Designing a minibinder against Streptomyces GrpE

The binder covers a surface of Streptomyces GrpE made up of several strands, an adjoining loop and one side of a helix. Mutants of this 90-residue minibinder are each compared with the working design, the best one so far. All structures and effects on binding are computed, and none has been tested by experiment.

Target sequence: MPSTPPGAGTPTSASPTPTPPPLTAPVALEADALVELATAVWRLCNKVEAAEGTSAGVRRHLDAVVDALVESGVQTRSYDGTVFDPGLRMRVLAYQPMAGLERDEVVETVRPAVYLRGTPLALGEVIVGTPQEESDEAGGVAQ

Starting binder sequence: MSEAEEIFREADKELIEKYGEERAKEGLKELYEKYPDKDGDEAAREFIRFFSGSGFSPLPGPSYRAFIRLIRDSDDREEILRLLRYAIER

Computed backbone of the complex, before any changes:
Amino acid sequence: MPSTPPGAGTPTSASPTPTPPPLTAPVALEADALVELATAVWRLCNKVEAAEGTSAGVRRHLDAVVDALVESGVQTRSYDGTVFDPGLRMRVLAYQPMAGLERDEVVETVRPAVYLRGTPLALGEVIVGTPQEESDEAGGVAQ
Amino acid sequence: MSEAEEIFREADKELIEKYGEERAKEGLKELYEKYPDKDGDEAAREFIRFFSGSGFSPLPGPSYRAFIRLIRDSDDREEILRLLRYAIER
Repeated sequence: MPSTPPGAGTPTSASPTPTPPPLTAPVALEADALVELATAVWRLCNKVEAAEGTSAGVRRHLDAVVDALVESGVQTRSYDGTVFDPGLRMRVLAYQPMAGLERDEVVETVRPAVYLRGTPLALGEVIVGTPQEESDEAGGVAQ
Repeated sequence: MSEAEEIFREADKELIEKYGEERAKEGLKELYEKYPDKDGDEAAREFIRFFSGSGFSPLPGPSYRAFIRLIRDSDDREEILRLLRYAIER
């Protein structure tokens, strides 16, 4: 019968190591870095949508990346086909005169708007189509 | 002639008409030099800004915009580079 002295010695326990942070603990990430990540994912989505023959496996992995961003509260938005509205905060990269337009309209999103839980982190960068009068193109008189 | 070549030739005409041959060539040369090392979207964005500056100048025309889409989306970047080189050397 093994006898142990009273007051059993404290086992050599692990040092008083700080508890590691929970895996779900909040972390700080610079907004610019988050914007560039979200923009890169948005570009990848566009290329996959335009490509023929992208495997279903690749599409599923991309969907999982997008889902993870959405679950974290990150969203991107494109404005293609939207009537240009000053209330939609966006950066106009260039204007494109186009016949057949009755008003300014976003014809291409070059960079998406990026939101975190509804807060804008980056403005979309767009090309705006502008109305072009179908009049005589006599270029003799500059106004 | 490929569809990409037709779009590029018309876009080049639009650039020359709006900015003159020397300015058009400068922009195409800068794109040629940067395109191999950049994502197509970034290359297109920089090319647009080369000509539009702060973004308030009108773009040259519809074929220019079609060419912007080619820069962004083409899987045949060697073709784009060949077209750019030809225009630079014209």

The first mutant combines S52N in binder helix 3 with R65F in helix 4. Neither old residue has assignable contacts, since the starting design has no reliable placement on GrpE. Predicted binding is greatly improved, and this becomes the working design. N52 hydrogen-bonds to the backbone of target L93, while F65 lies against target Q96, V107 and I127. The ring probably suits this largely nonpolar patch better than arginine, though either substitution could drive the gain.

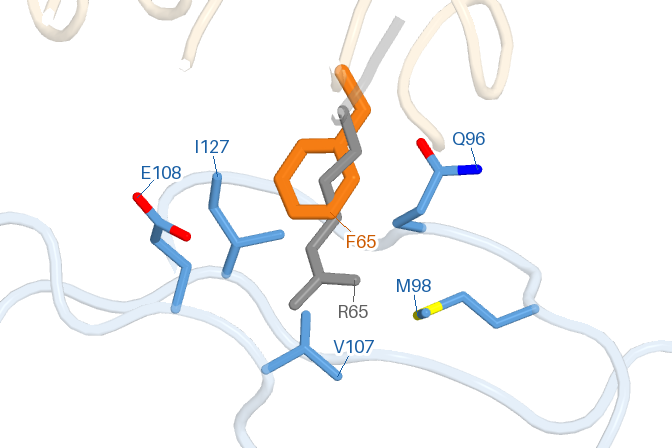
R65F beside target Q96, M98, V107, E108 and I127, with the old side chain gray, the new one orange and target residues blue. Throughout, dashed lines are the polar contacts of just the one model drawn; the text goes by what most predictions agree on, which may be fewer bonds.

R45E and R69Q replace arginines that form salt bridges with target E125 and E108, respectively; R45 also rests against target V110 and R111. The mutant comes out far behind in the prediction. It has no dependable placement, plausibly because both acidic partners lose their countercharge.

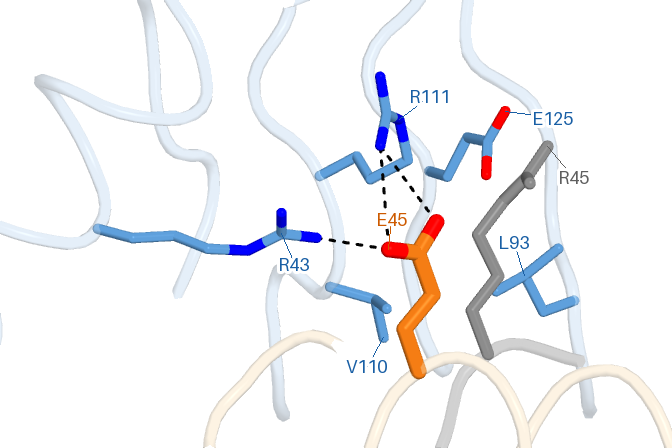
R45E with target V110, R111 and E125.

Next come R49I, R69S and R72Y. R49 leans on target L93, R69 and R72 both pair with target E108, and R72 makes a backbone hydrogen bond to target K47. Predicted affinity falls sharply. No clear complex forms, and leaving E108 without its arginines is a likely cause.

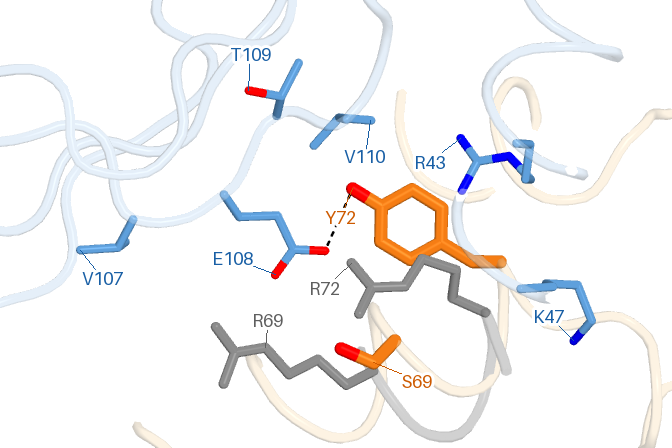
R72Y and R69S near target K47, E108 and T109.

E42D, I48S and L59K alter an acid paired with target R43 and R111, an isoleucine grazing target L93, A94 and I127, and a loop leucine resting on target A94 and Q96. This mutant underperforms badly in silico. Its position is uncertain, perhaps because polar side chains replace nonpolar ones facing the strands.

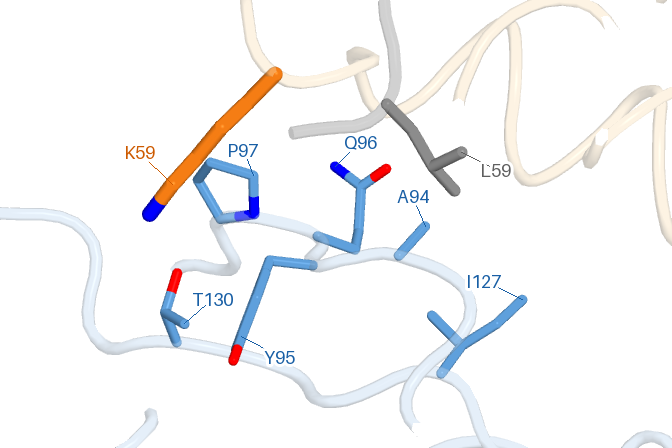
L59K overlaid on the earlier pose, near target A94, Q96 and I127.

In the binder's loop, F56L and P58V change a ring that only brushes target Y95 and a proline lying against target P97. Predicted binding is improved, and both substitutions are kept. L56 reaches target V92 as well as Y95, and V58 retains the P97 contact. The flexible leucine may fit this edge more closely, although the valine could also contribute.

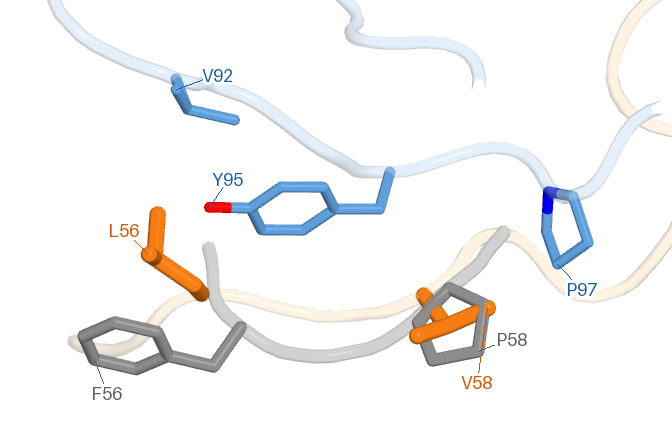
P58V and F56L with target V92, Y95 and P97.

R69Y and R72Y put aromatic rings in place of the arginines paired with target E108. Predicted binding is strongly reduced. The model finds no convincing complex, which fits tyrosine's inability to form a salt bridge.

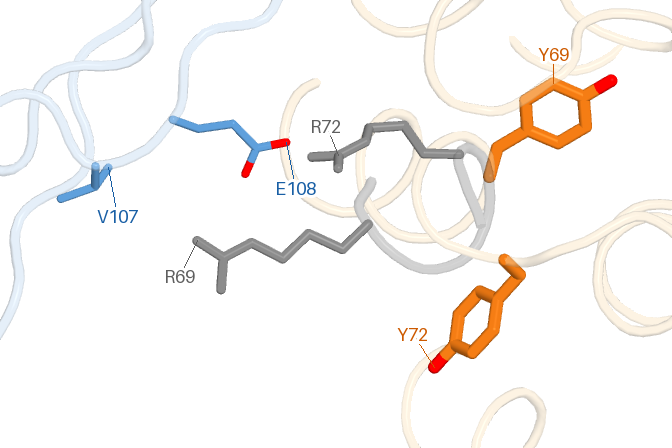
R72Y and R69Y overlaid on the earlier pose, by target V107 and E108.

F65E replaces the ring on target Q96, V107 and I127, while D73S removes an acid paired with target K47. In the prediction, the mutant lands far behind. Its placement is unresolved; a carboxylate on a nonpolar patch beside target E108 is probably costly, and the missing salt bridge may add to that.

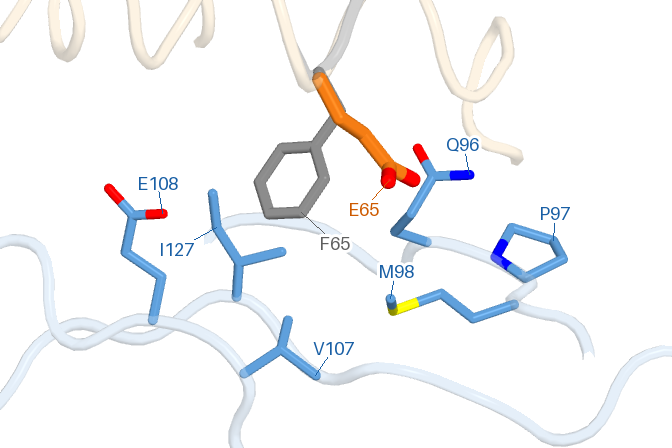
F65E overlaid on the earlier pose, among target Q96, V107, E108 and I127.

S57L, at a loop residue sharing a backbone hydrogen bond with target Y95, is combined with R69Q, at a partner of target E108. Predicted affinity drops steeply. No reliable arrangement emerges, which could reflect the lost charge, a disturbed loop or both.

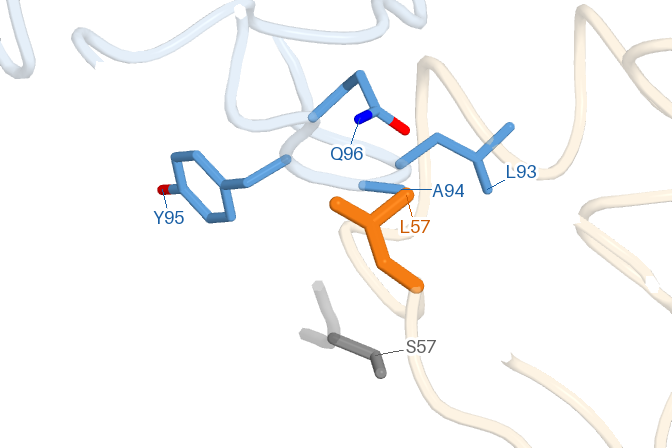
S57L overlaid on the earlier pose, along target L93, A94, Y95 and Q96.

E42D shortens the acid bridging target R43 and R111, and R72I replaces an arginine contacting target E108 and K47. The pair underperforms by a wide margin in silico. The complex is poorly defined, with R72I the likelier cause because it removes a charge that E42D merely shifts.

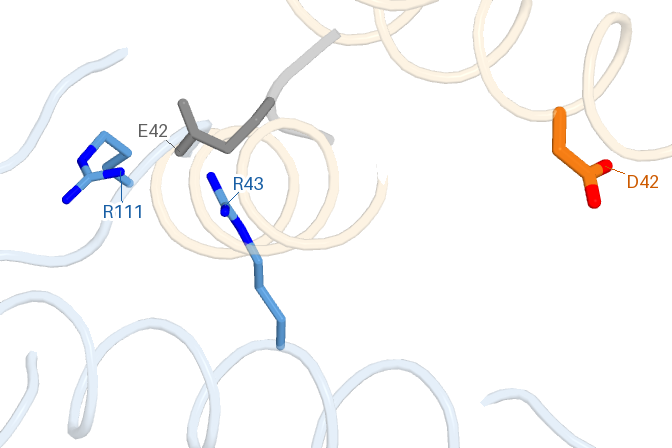
E42D overlaid on the earlier pose, facing target R43 and R111.

F67L in helix 4 and L81E and L83A in helix 5 affect residues with no lasting GrpE contact. Predicted binding is greatly reduced. Interface contacts do not explain why the placement is lost, but the binder's own hydrophobic packing may have suffered.

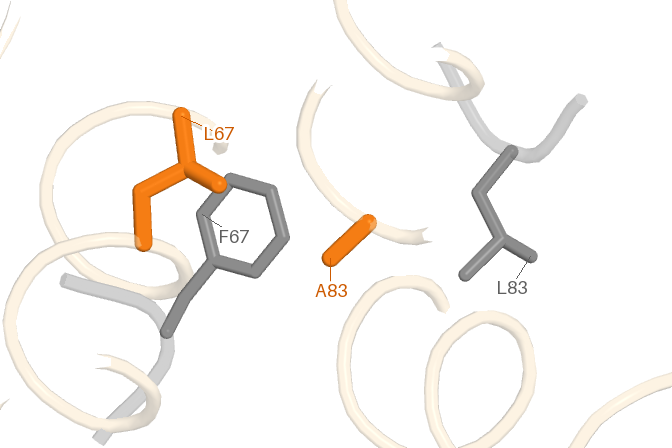
F67L and L83A overlaid on the earlier pose, with no target residue close enough to draw.

L56W enlarges the residue on target V92 and Y95, and R69A truncates a partner of target E108. This mutant comes out far behind in the prediction. It has no settled position, perhaps owing to the missing salt bridge or to crowding by tryptophan.

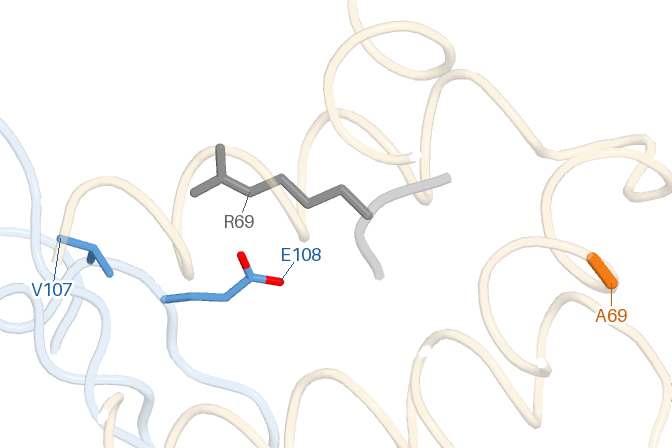
R69A overlaid on the earlier pose, near target V107 and E108.

D41A, S57T and R72K come together. D41 touches target R43 and pairs with K47, S57 bonds to the backbone of target Y95, and R72 pairs with target E108. Predicted affinity falls a long way. The placement becomes unreliable even with a positive charge retained at 72, so the lost acid, the branched threonine or lysine's different geometry could each be responsible.

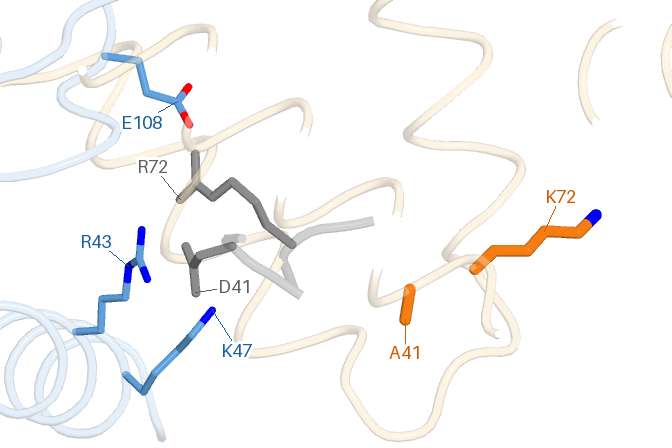
R72K and D41A overlaid on the earlier pose, with target R43, K47 and E108.

P36R and E46D change residues with no persistent target contact, while L56G removes the side chain on target V92 and Y95. The mutant outperforms the working design in silico and replaces it. G56 forms backbone hydrogen bonds with target V92 and L93, F65 gains target M98, and R72 bonds to the backbone of target T109. Glycine may let the loop draw closer to the target's main chain, though R36 and D46, still out of contact, could help indirectly.

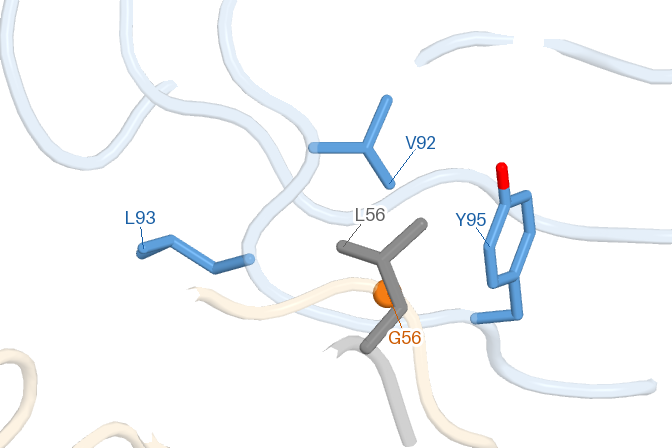
L56G beside target V92, L93 and Y95.

R45K changes the arginine that lies on target V110 and R111 and pairs with E125, and P62D changes a helix 4 proline skimming target Q96. Predicted binding is sharply reduced. No trustworthy complex results; lysine may not reproduce arginine's fit, or the proline may be needed to shape the helix.

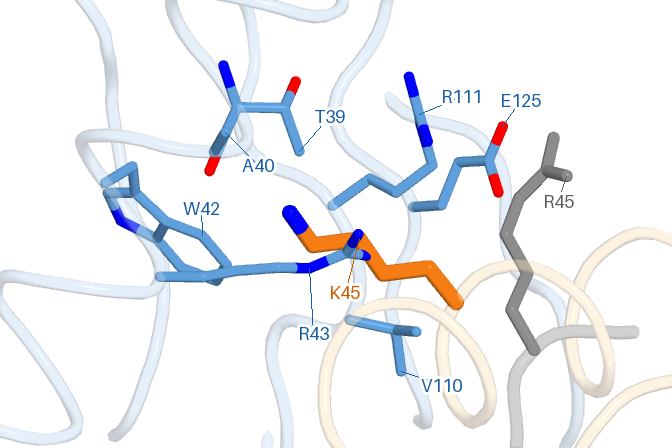
R45K overlaid on the earlier pose, near target V110, R111 and E125.

D37S, S57G and D73Q follow. Of the old residues, only S57 now has a steady contact, its backbone bond to target Y95. The prediction puts this mutant far behind. Its position is undefined, possibly because a glycine next to G56 makes the loop too flexible.

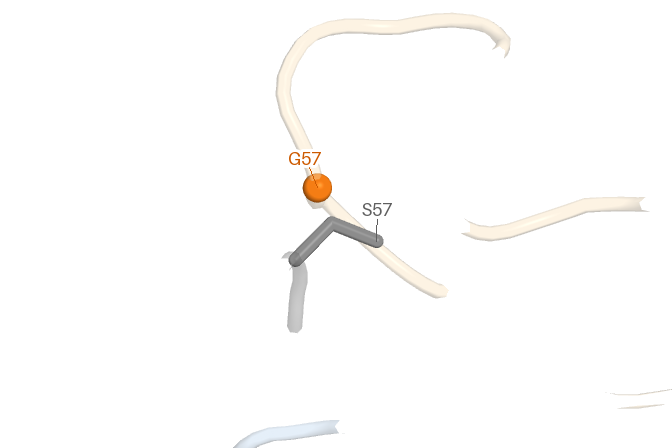
S57G, with no target residue close enough to draw.

S57G, at the same Y95 contact, is then paired with Y64F, whose tyrosine has no steady target partner. Predicted affinity falls heavily. The placement is again lost, suggesting that serine helps organize the loop, although S57G is never tested alone.

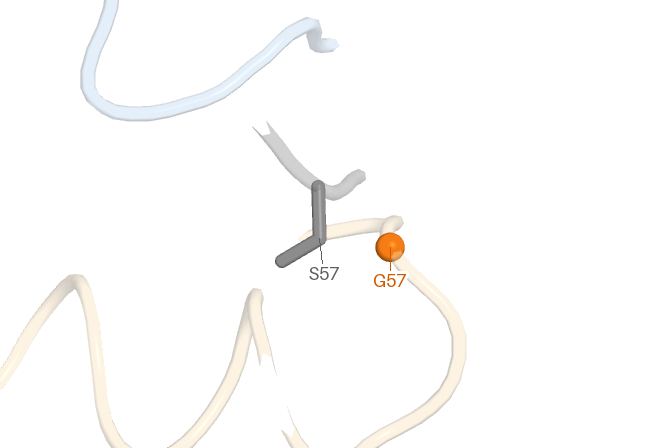
S57G in the mutant carrying Y64F, with no target residue in drawing range.

E42D, at the acid paired with target R43 and R111, is combined with D73Q, at a residue currently out of contact. Predicted binding is essentially unchanged, and the working design stays. D42 keeps both salt bridges and Q73 makes a backbone hydrogen bond to target K47, while the D41 bridge to K47 and the G56 bond to target V92 disappear. Both substitutions seem tolerable, which points toward their companions as the cause of earlier losses.

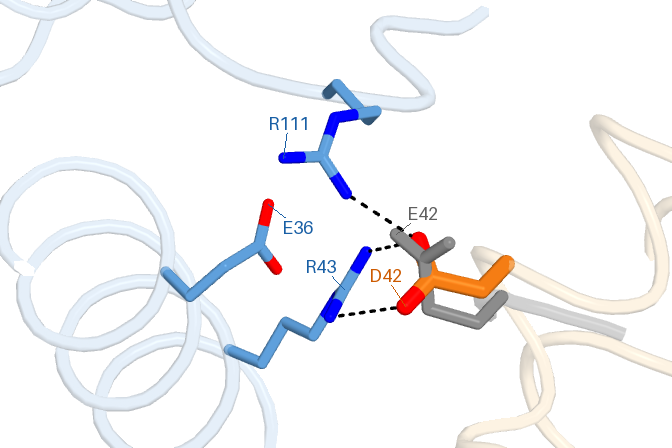
E42D with target E36, R43 and R111.

I48L, F65R and R77K change an isoleucine on target L93, the ring spanning target Q96, M98, V107, E108 and I127, and an arginine with no steady contact. The mutant underperforms greatly in silico. L48 shifts to target I127, R65 pairs with E108 but leaves M98 and I127, and both R49 and N52 lose target L93. The new salt bridge apparently cannot offset the lost contacts, though the substitutions' effects are not separated.

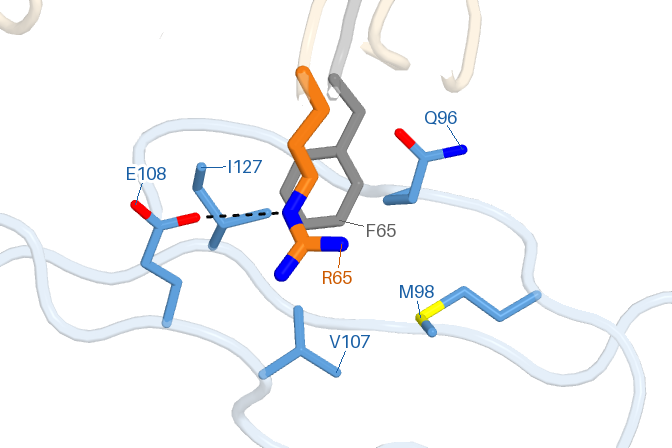
F65R among target Q96, M98, V107, E108 and I127.

The best design carries P36R, E46D, S52N, L56G, P58V and R65F, with position 56 having passed from phenylalanine through leucine. Its predicted binding is far better than the start's, and its interface is modeled with confidence.

Final binder sequence: MSEAEEIFREADKELIEKYGEERAKEGLKELYEKYRDKDGDEAARDFIRFFNGSGGSVLPGPSYFAFIRLIRDSDDREEILRLLRYAIER

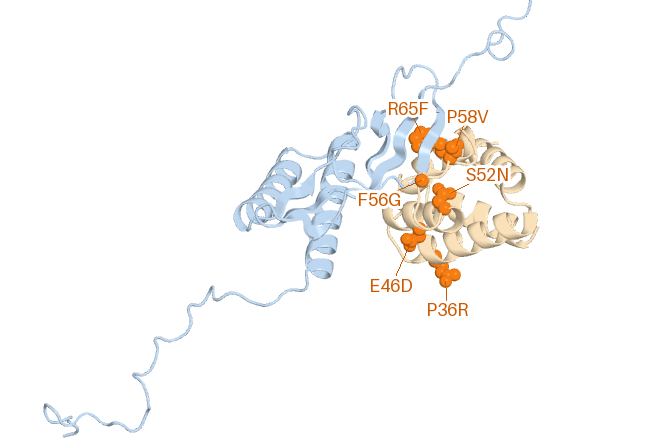
The final complex, with the target pale blue, the binder pale orange and side chains that differ from the start as orange spheres.

The predictions favor a binder whose loop runs along target V92 to P97, with G56, S57 and L59 making backbone hydrogen bonds and V58 and L59 supplying nonpolar contact. Beside it, they favor phenylalanine at binder position 65 over target Q96, M98, V107 and I127, and I48, R49 and N52 around target L93. Complementary charges complete the interface: binder acids at 39, 41 and 42 face target R43, K47 and R111, while binder arginines meet target E125 from position 45 and E108 from 69 and 72.

The predictions argue against replacing those arginines or S57, putting a charge at 59 or 65, or disturbing the hydrophobic residues of helices 4 and 5. Since every mutant combines substitutions, these preferences remain inferences, best supported where the pattern recurs, as at 57, 65, 69 and 72.